The target is methylated-DNA--[protein]-cysteine S-methyltransferase from Gammaproteobacteria.

Target sequence: MNITISQNNTGKPDSQIRFTTGACQLGWLLVATKPSGICAIALGDDPDNLTTGFQNKFPDAKYIDSAPEFEHIFATLRKFIDMPEQGLALTLDTGGTPFQQRVWQALREIPVGATASYSDIARRIGSPNSARAVASACAANPLAIAIPCHRVLSIDGKLSGYRWGLERKAALLRREEMQHKSETPRQ

Starting minibinder sequence: MSDDFESFLEEYIAKRYPELARQAGGSSEDEYEIEALNLLGDDLEEAQGVDPEDYDAMEAFLRAWRASQ

Modelled complex:
Amino acid sequence: MNITISQNNTGKPDSQIRFTTGACQLGWLLVATKPSGICAIALGDDPDNLTTGFQNKFPDAKYIDSAPEFEHIFATLRKFIDMPEQGLALTLDTGGTPFQQRVWQALREIPVGATASYSDIARRIGSPNSARAVASACAANPLAIAIPCHRVLSIDGKLSGYRWGLERKAALLRREEMQHKSETPRQ
Amino acid sequence: MSDDFESFLEEYIAKRYPELARQAGGSSEDEYEIEALNLLGDDLEEAQGVDPEDYDAMEAFLRAWRASQ
Repeated sequence: MNITISQNNTGKPDSQIRFTTGACQLGWLLVATKPSGICAIALGDDPDNLTTGFQNKFPDAKYIDSAPEFEHIFATLRKFIDMPEQGLALTLDTGGTPFQQRVWQALREIPVGATASYSDIARRIGSPNSARAVASACAANPLAIAIPCHRVLSIDGKLSGYRWGLERKAALLRREEMQHKSETPRQ
Repeated sequence: MSDDFESFLEEYIAKRYPELARQAGGSSEDEYEIEALNLLGDDLEEAQGVDPEDYDAMEAFLRAWRASQ
């Protein structure tokens, strides 16, 4: 992972990270912010496990117990989970290597209700033999749902992995398929 | 991505494919990563008869390899 956070400890850059958890339709969200934008979104079943896992990776990040600024972010993310075609009006700071950023941008271009294989993404970014590296970049995704790595499947259509659990991947795909079918049949 | 995965991959490549490890300073980081993961995937396919686009399968293979060292 090469969000700006993961590469720089000089001057304690993760000391600018604020984070907290909140409930959502898929369990619990963890959201982390920097002055430049949202730098982490994670999903899990237990807010304490999410908090502990994030704090272990970013020891100087500041847990925020109660924060109005996060209320807007959580409300926006919960609405986005239900209605992803409306877009996400939040400032994101993905970080990452140049390769990761190319992959993550290509993921964001997969339409709601569509999927792509890792090989499809490799071709779209101009590196057709990089499907395994694309899979690695998907696993390194710092922003659940906002960077839609859940829309990438193996070539045979299997749900091959998801950083936040295959059941959540399946649930996201089902929600998006139902929304897509509602939008498509207009005459 | 697991921090262990990247560390195990570097260790694996240094041991099994030392020519690639020596070339890393002359190539872009992207090209090294792509080639390393393709070699790992080829070895996984040879060992298990599958062509993995699955990060979890590659990670499991690396962990099993590391444990056997």

All structures and binding outcomes described here are computed predictions, not experimental measurements.

## Step 1: Leu37→Phe

Relative to the running best, here the starting design, Leu37→Phe leaves the predicted association with the target about the same. Leu37, in the binder's third helix, rests against the target's Arg132 and Ala133. Phenylalanine keeps both contacts and also reaches Ser136, while the binder's Glu33 settles against the target's Phe99. The site appears to accept a larger nonpolar group without rewarding it, and leucine stays.

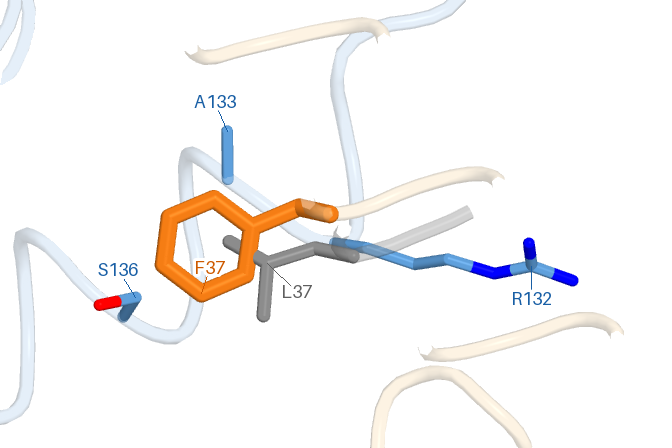
Leu37→Phe beside the target's Arg132, Ala133 and Ser136, with the old side chain in gray, the new one in orange and target residues in blue. Dashes in these pictures mark polar contacts in a single prediction; the text goes by what most predictions agree on, which may be fewer bonds.

## Step 2: Glu33→Ala/Asn38→His

Carrying Glu33→Ala/Asn38→His, the binder is predicted to interact with the target more weakly than the running best does. Both positions lie in helix 3. Glu33 only grazes the target's Ser136, whereas Asn38 hydrogen-bonds to the backbone of the target's Asn129 and makes a backbone hydrogen bond with Arg132. The variant cannot be placed reliably on the target. Histidine may fail to reproduce the geometry of the small amide, but the two edits cannot be separated, and neither is kept.

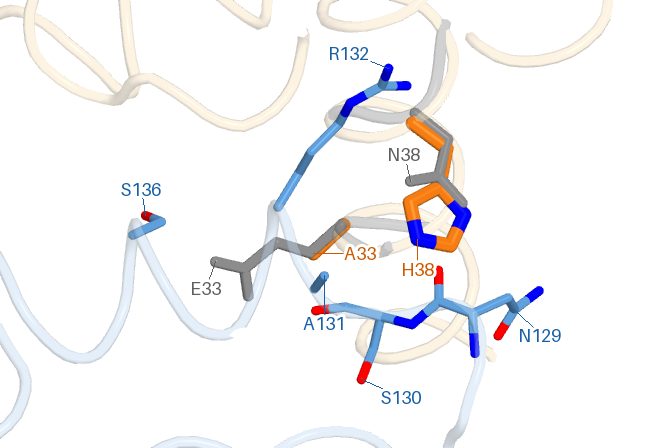
Glu33→Ala/Asn38→His, laid onto the earlier pose, with target residues Asn129 to Arg132 and Ser136.

## Step 3: Glu53→Met/Tyr55→Met

Glu53→Met/Tyr55→Met is a predicted gain for binding. In the binder's loop before helix 4, Glu53 lies against the target's Tyr118 and hydrogen-bonds to Ser119. Met53 gives up that bond but touches Ala131 and Arg132 as well as Tyr118. In helix 4, Met55 retains the tyrosine's contacts with the target's Ser136 and Ala139 and adds Ala135. Flexible, nonpolar side chains plausibly fit well over this alanine-rich helical surface. The gain belongs to the pair, and both edits enter the running best.

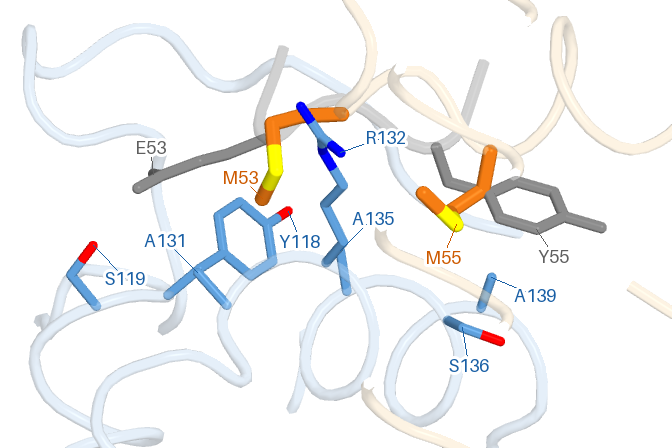
Glu53→Met/Tyr55→Met with the target's Tyr118, Ser119, Ala131, Arg132, Ala135, Ser136 and Ala139.

## Step 4: Met55→Pro

In the Met55→Pro variant, the modelled bond with the target is weaker than in the running best. Proline touches the same target residues, Ala135, Ser136 and Ala139, so the contacts alone do not explain the loss. Its short, rigid ring may cover them less fully or constrain the start of the binder's helix 4. Met55 is retained.

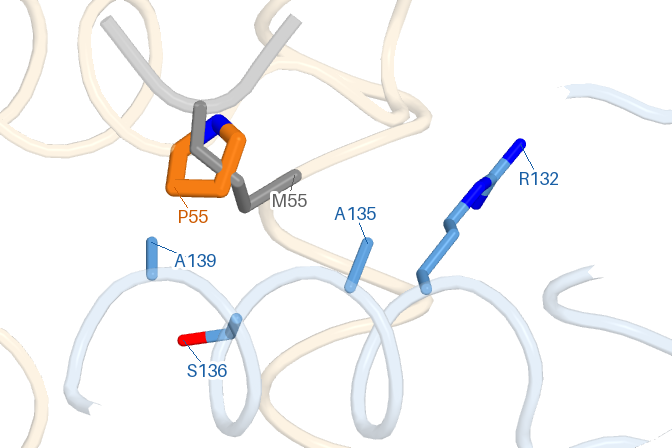
Met55→Pro with the target's Arg132, Ala135, Ser136 and Ala139.

## Step 5: Ile34→Met/Asp42→Ser

Relative to the running best, Ile34→Met/Asp42→Ser greatly weakens the predicted association. Ile34 sits against the target's Phe99, Asn129 and Ser130, and Asp42, two turns along helix 3, forms a salt bridge with the target's Arg132. No dependable binding pose emerges for the variant. Serine cannot supply the negative charge, and methionine replaces a compact, branched side chain with a longer, more mobile one. Either change could be responsible, and both are discarded.

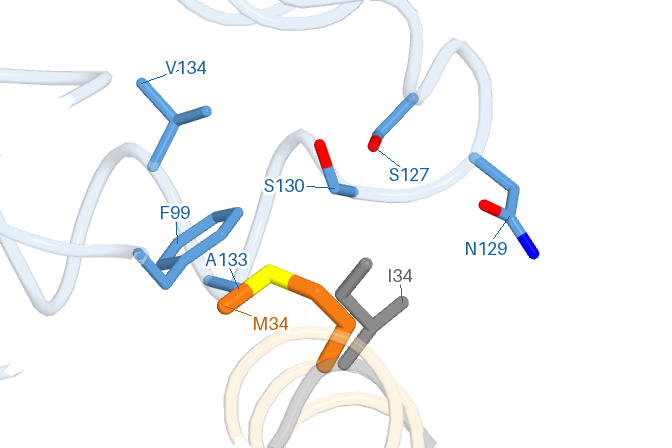
Ile34→Met, laid onto the earlier pose, with the target's Phe99, Ser127, Asn129, Ser130, Ala133 and Val134.

## Step 6: Met1→Leu

Carrying Met1→Leu, the binder forms a predicted interaction that is stronger than that of the running best. Before and after the edit, this N-terminal residue lies against the target's Ser136 and Ala139, the patch that the binder's Met55 also covers. With the partners unchanged, the contacts offer no clear cause, although the more compact leucine may sit more snugly there. Leu1 is carried forward.

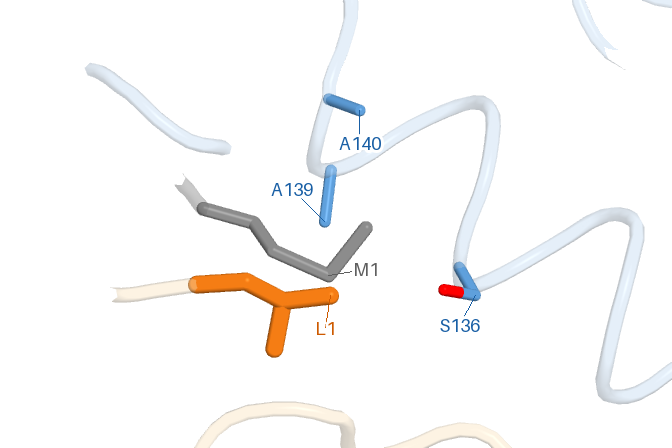
Met1→Leu with the target's Ser136, Ala139 and Ala140.

## Step 7: Gly41→Asp

Gly41→Asp is a large predicted loss for binding. Gly41, in helix 3, only just meets the target's Arg132, and with aspartate in its place the complex has no well-defined arrangement. An acid beside an arginine might seem favorable, but the binder's Asp42 already pairs with that residue. One interpretation is that glycine leaves room for the arginine and an added side chain crowds it. Glycine stays.

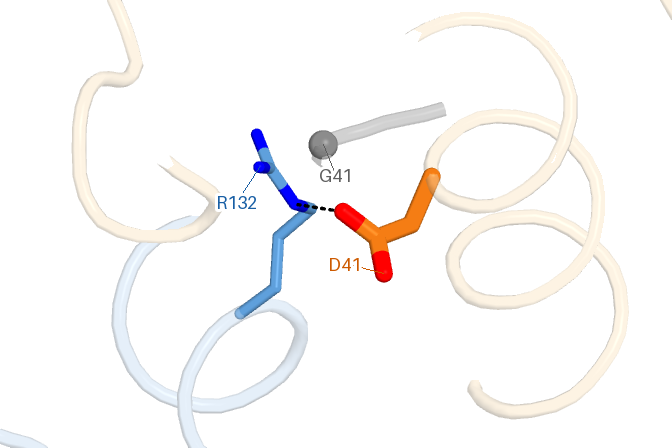
Gly41→Asp with the target's Arg132.

## Step 8: Leu1→Phe

In the Leu1→Phe variant, the computed bond with the target is weaker than in the running best. Leu1 touches the target's Ser136 and Ala139, but Phe1 finds no stable partner, and the binder shifts. Its Glu33 gains a hydrogen bond to the target's Thr97 and its Ile34 meets Phe99, while its Asp51 loses a hydrogen bond to the target's Ser160. The rigid aromatic ring appears to suit this patch less well than an aliphatic chain, and Leu1 remains.

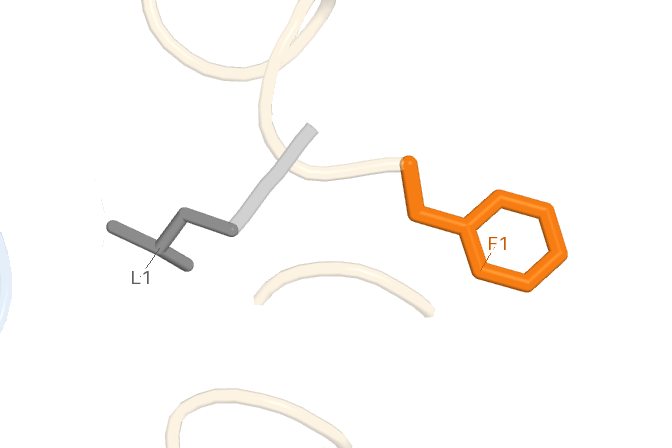
Leu1→Phe, with the old binder laid onto the new pose and no target residue near enough to be drawn.

## Step 9: Ile34→Pro/Met53→Gln

Relative to the running best, Ile34→Pro/Met53→Gln sharply weakens the modelled association. In the running best, Ile34 contacts the target's Ser130, and Met53 spans Tyr118, Ala131, Arg132 and Ala135. The variant's position on the target is uncertain. Proline lacks the backbone amide hydrogen that a helix needs and may distort helix 3, while glutamine brings a polar group to a largely nonpolar contact. Their separate effects are unknown, and neither is adopted.

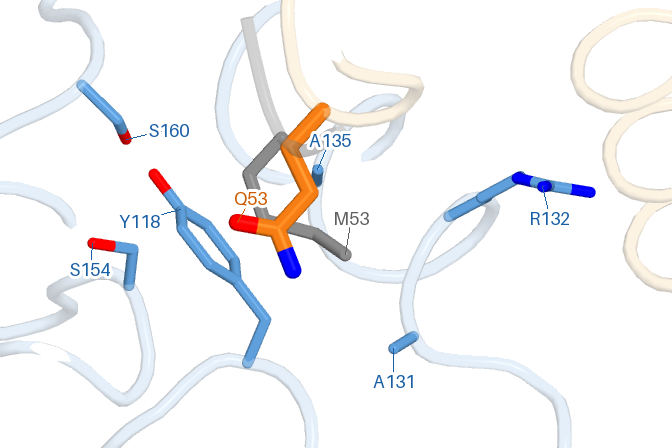
Met53→Gln with the target's Tyr118, Ala131, Arg132, Ala135, Ser154 and Ser160.

## Step 10: Leu37→Glu

Carrying Leu37→Glu, the binder is expected to interact less strongly than the running best. Glutamate preserves leucine's contacts with the target's Arg132 and Ala133 and adds a hydrogen bond to Ser136. Elsewhere, the binder's Asp3 meets the target's Lys57 and its Glu33 engages Thr97 and Phe99, but its Asp51 no longer bonds to Ser160. The new contacts may not repay the cost of partly burying a charge where leucine sat. The edit is dropped.

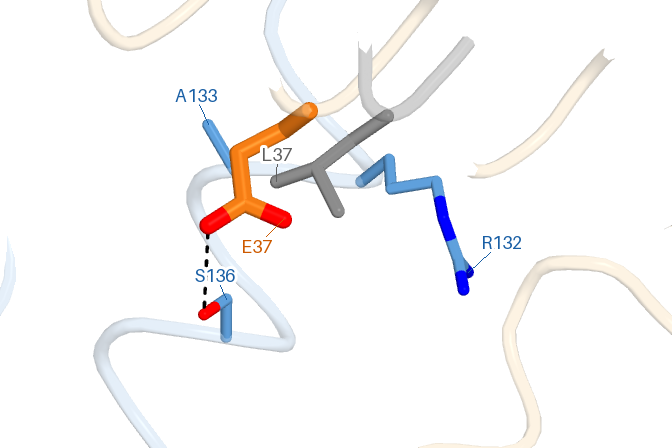
Leu37→Glu with the target's Arg132, Ala133 and Ser136.

## Step 11: Leu37→Arg

Leu37→Arg is a predicted loss for binding. Arginine touches the target's Ala133 and Ser136 and hydrogen-bonds to the latter, but gives up leucine's contact with Arg132. The changes elsewhere repeat those of step 10, including loss of the bond between the binder's Asp51 and the target's Ser160. Since charges of both signs fare worse while phenylalanine was tolerated, the position seems to prefer a nonpolar side chain. Leu37 is retained.

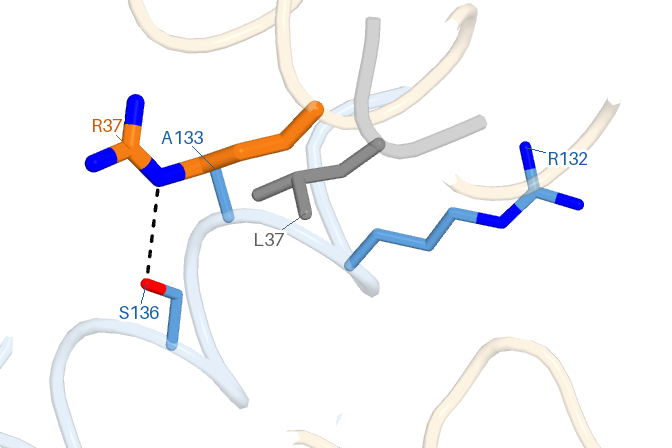
Leu37→Arg with the target's Arg132, Ala133 and Ser136.

## Step 12: Pro52→Thr

In the Pro52→Thr variant, the predicted bond with the target is much stronger than in the running best. Pro52, in the loop before helix 4, simply rests against the target's Arg132. Threonine keeps that contact and adds a hydrogen bond to it. The binder's Asn38 also gains a hydrogen bond to Arg132, and its Asp54 meets the target's Ser160, although Leu1 loses touch with Ser136. A small hydroxyl-bearing residue, perhaps aided by a freer loop backbone, appears to help hold the arginine from several sides. Thr52 joins the running best.

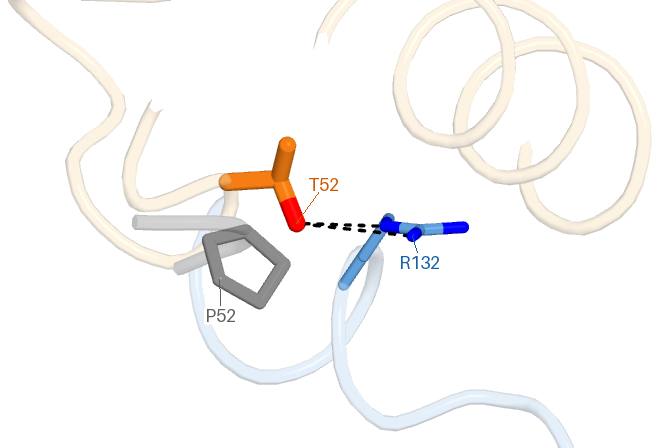
Pro52→Thr with the target's Arg132.

## Step 13: Met55→Phe

Relative to the running best, Met55→Phe weakens the computed association. Both side chains contact the target's Ala135, Ser136 and Ala139, so no lost partner accounts for the result. Taken with proline in step 4, it suggests that a flexible chain follows this surface better than a rigid ring of either size. Methionine stays.

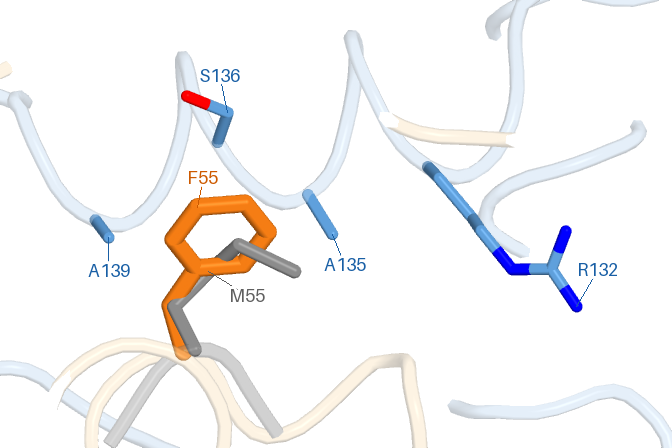
Met55→Phe with the target's Arg132, Ala135, Ser136 and Ala139.

## Step 14: Leu37→Trp/Asn38→Tyr

Carrying Leu37→Trp/Asn38→Tyr, the binder forms a far weaker predicted interaction than the running best. Leu37 lies against the target's Arg132 and Ala133, and Asn38 hydrogen-bonds to both Arg132 and the Asn129 backbone. The variant cannot be docked with confidence. Two adjacent, bulky aromatics may keep helix 3 from approaching closely, and tyrosine is unlikely to copy asparagine's bonds. Neither edit is isolated here, and neither is kept.

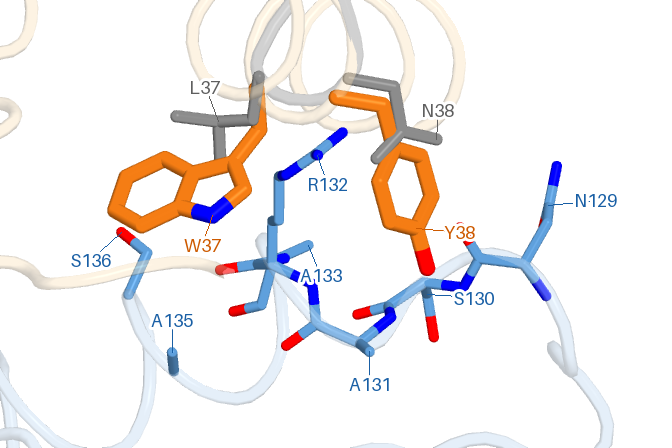
Leu37→Trp/Asn38→Tyr, laid onto the earlier pose, with target residues Asn129 to Ala133, Ala135 and Ser136.

## Step 15: Asn38→Arg

Asn38→Arg is a loss for predicted binding. Arginine keeps the backbone hydrogen bond with the target's Arg132 but loses the other bond to that residue and the one to the Asn129 backbone. New contacts of the binder's Ile34 with the target's Phe99, and of its Asp51 with Ser160, do not compensate. This single edit supports the inference that a short, neutral amide suits the site, as do the less clear-cut steps 2 and 14. Asn38 remains.

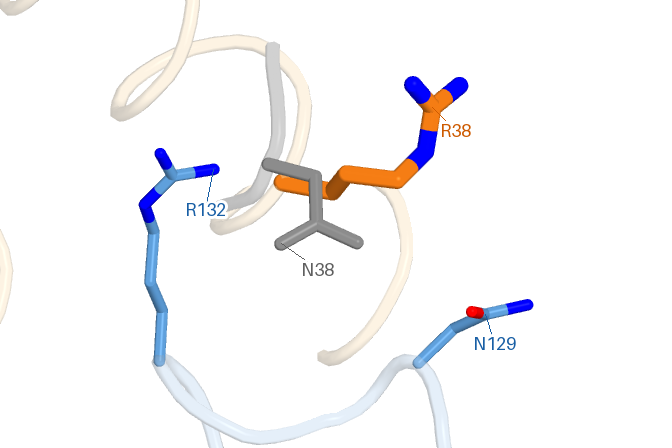
Asn38→Arg with the target's Asn129 and Arg132.

## Final design

The overall best is the design from step 12, carrying Met1→Leu/Pro52→Thr/Glu53→Met/Tyr55→Met. It is predicted to bind far better than the starting design, and its interface is modelled with confidence.

Final sequence: LSDDFESFLEEYIAKRYPELARQAGGSSEDEYEIEALNLLGDDLEEAQGVDTMDMDAMEAFLRAWRASQ

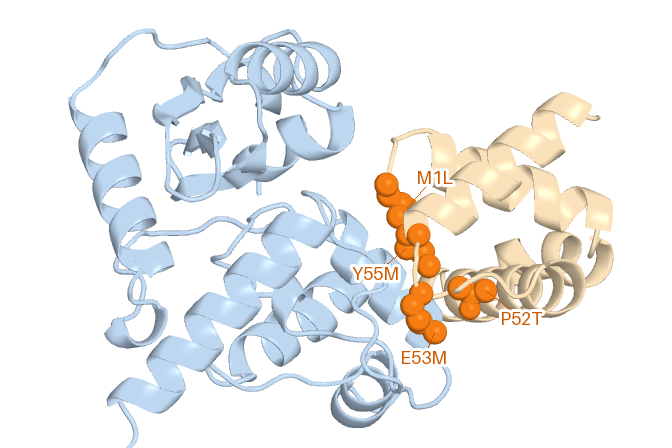
The final complex, with the target in pale blue, the binder in pale orange and side chains that differ from the start as orange spheres.

## What the target wants from a binder

The predictions favor a binder organized around the target's Arg132. The binder's Asp42 and Glu45 form salt bridges with it, Asn38 and Thr52 provide hydrogen bonds, and Gly41 appears to leave it room. Asn38 also bonds to the target's Asn129 backbone.

Around this center, the predictions favor aliphatic side chains on the binder: Leu37 against Arg132 and Ala133, Met53 across Tyr118, Ala131, Arg132 and Ala135, Met55 over Ala135, Ser136 and Ala139, and Leu1 at Ala139. Ile34 covers Asn129 and Ser130, though it was only ever changed alongside another residue. The binder's Asp3 pairs with the target's Lys57, Asp30 meets Phe99, and Asp51 and Asp54 engage Ser160, but none of these was varied.

The predictions disfavor a charge at binder position 37, arginine at 38, aspartate at 41, phenylalanine at 1, and proline or phenylalanine at 55. Paired edits that remove Ile34 or Asn38 also fare poorly. Extra contacts alone do not ensure a predicted gain, and the largest improvement comes from a small polar residue that helps secure the target's Arg132.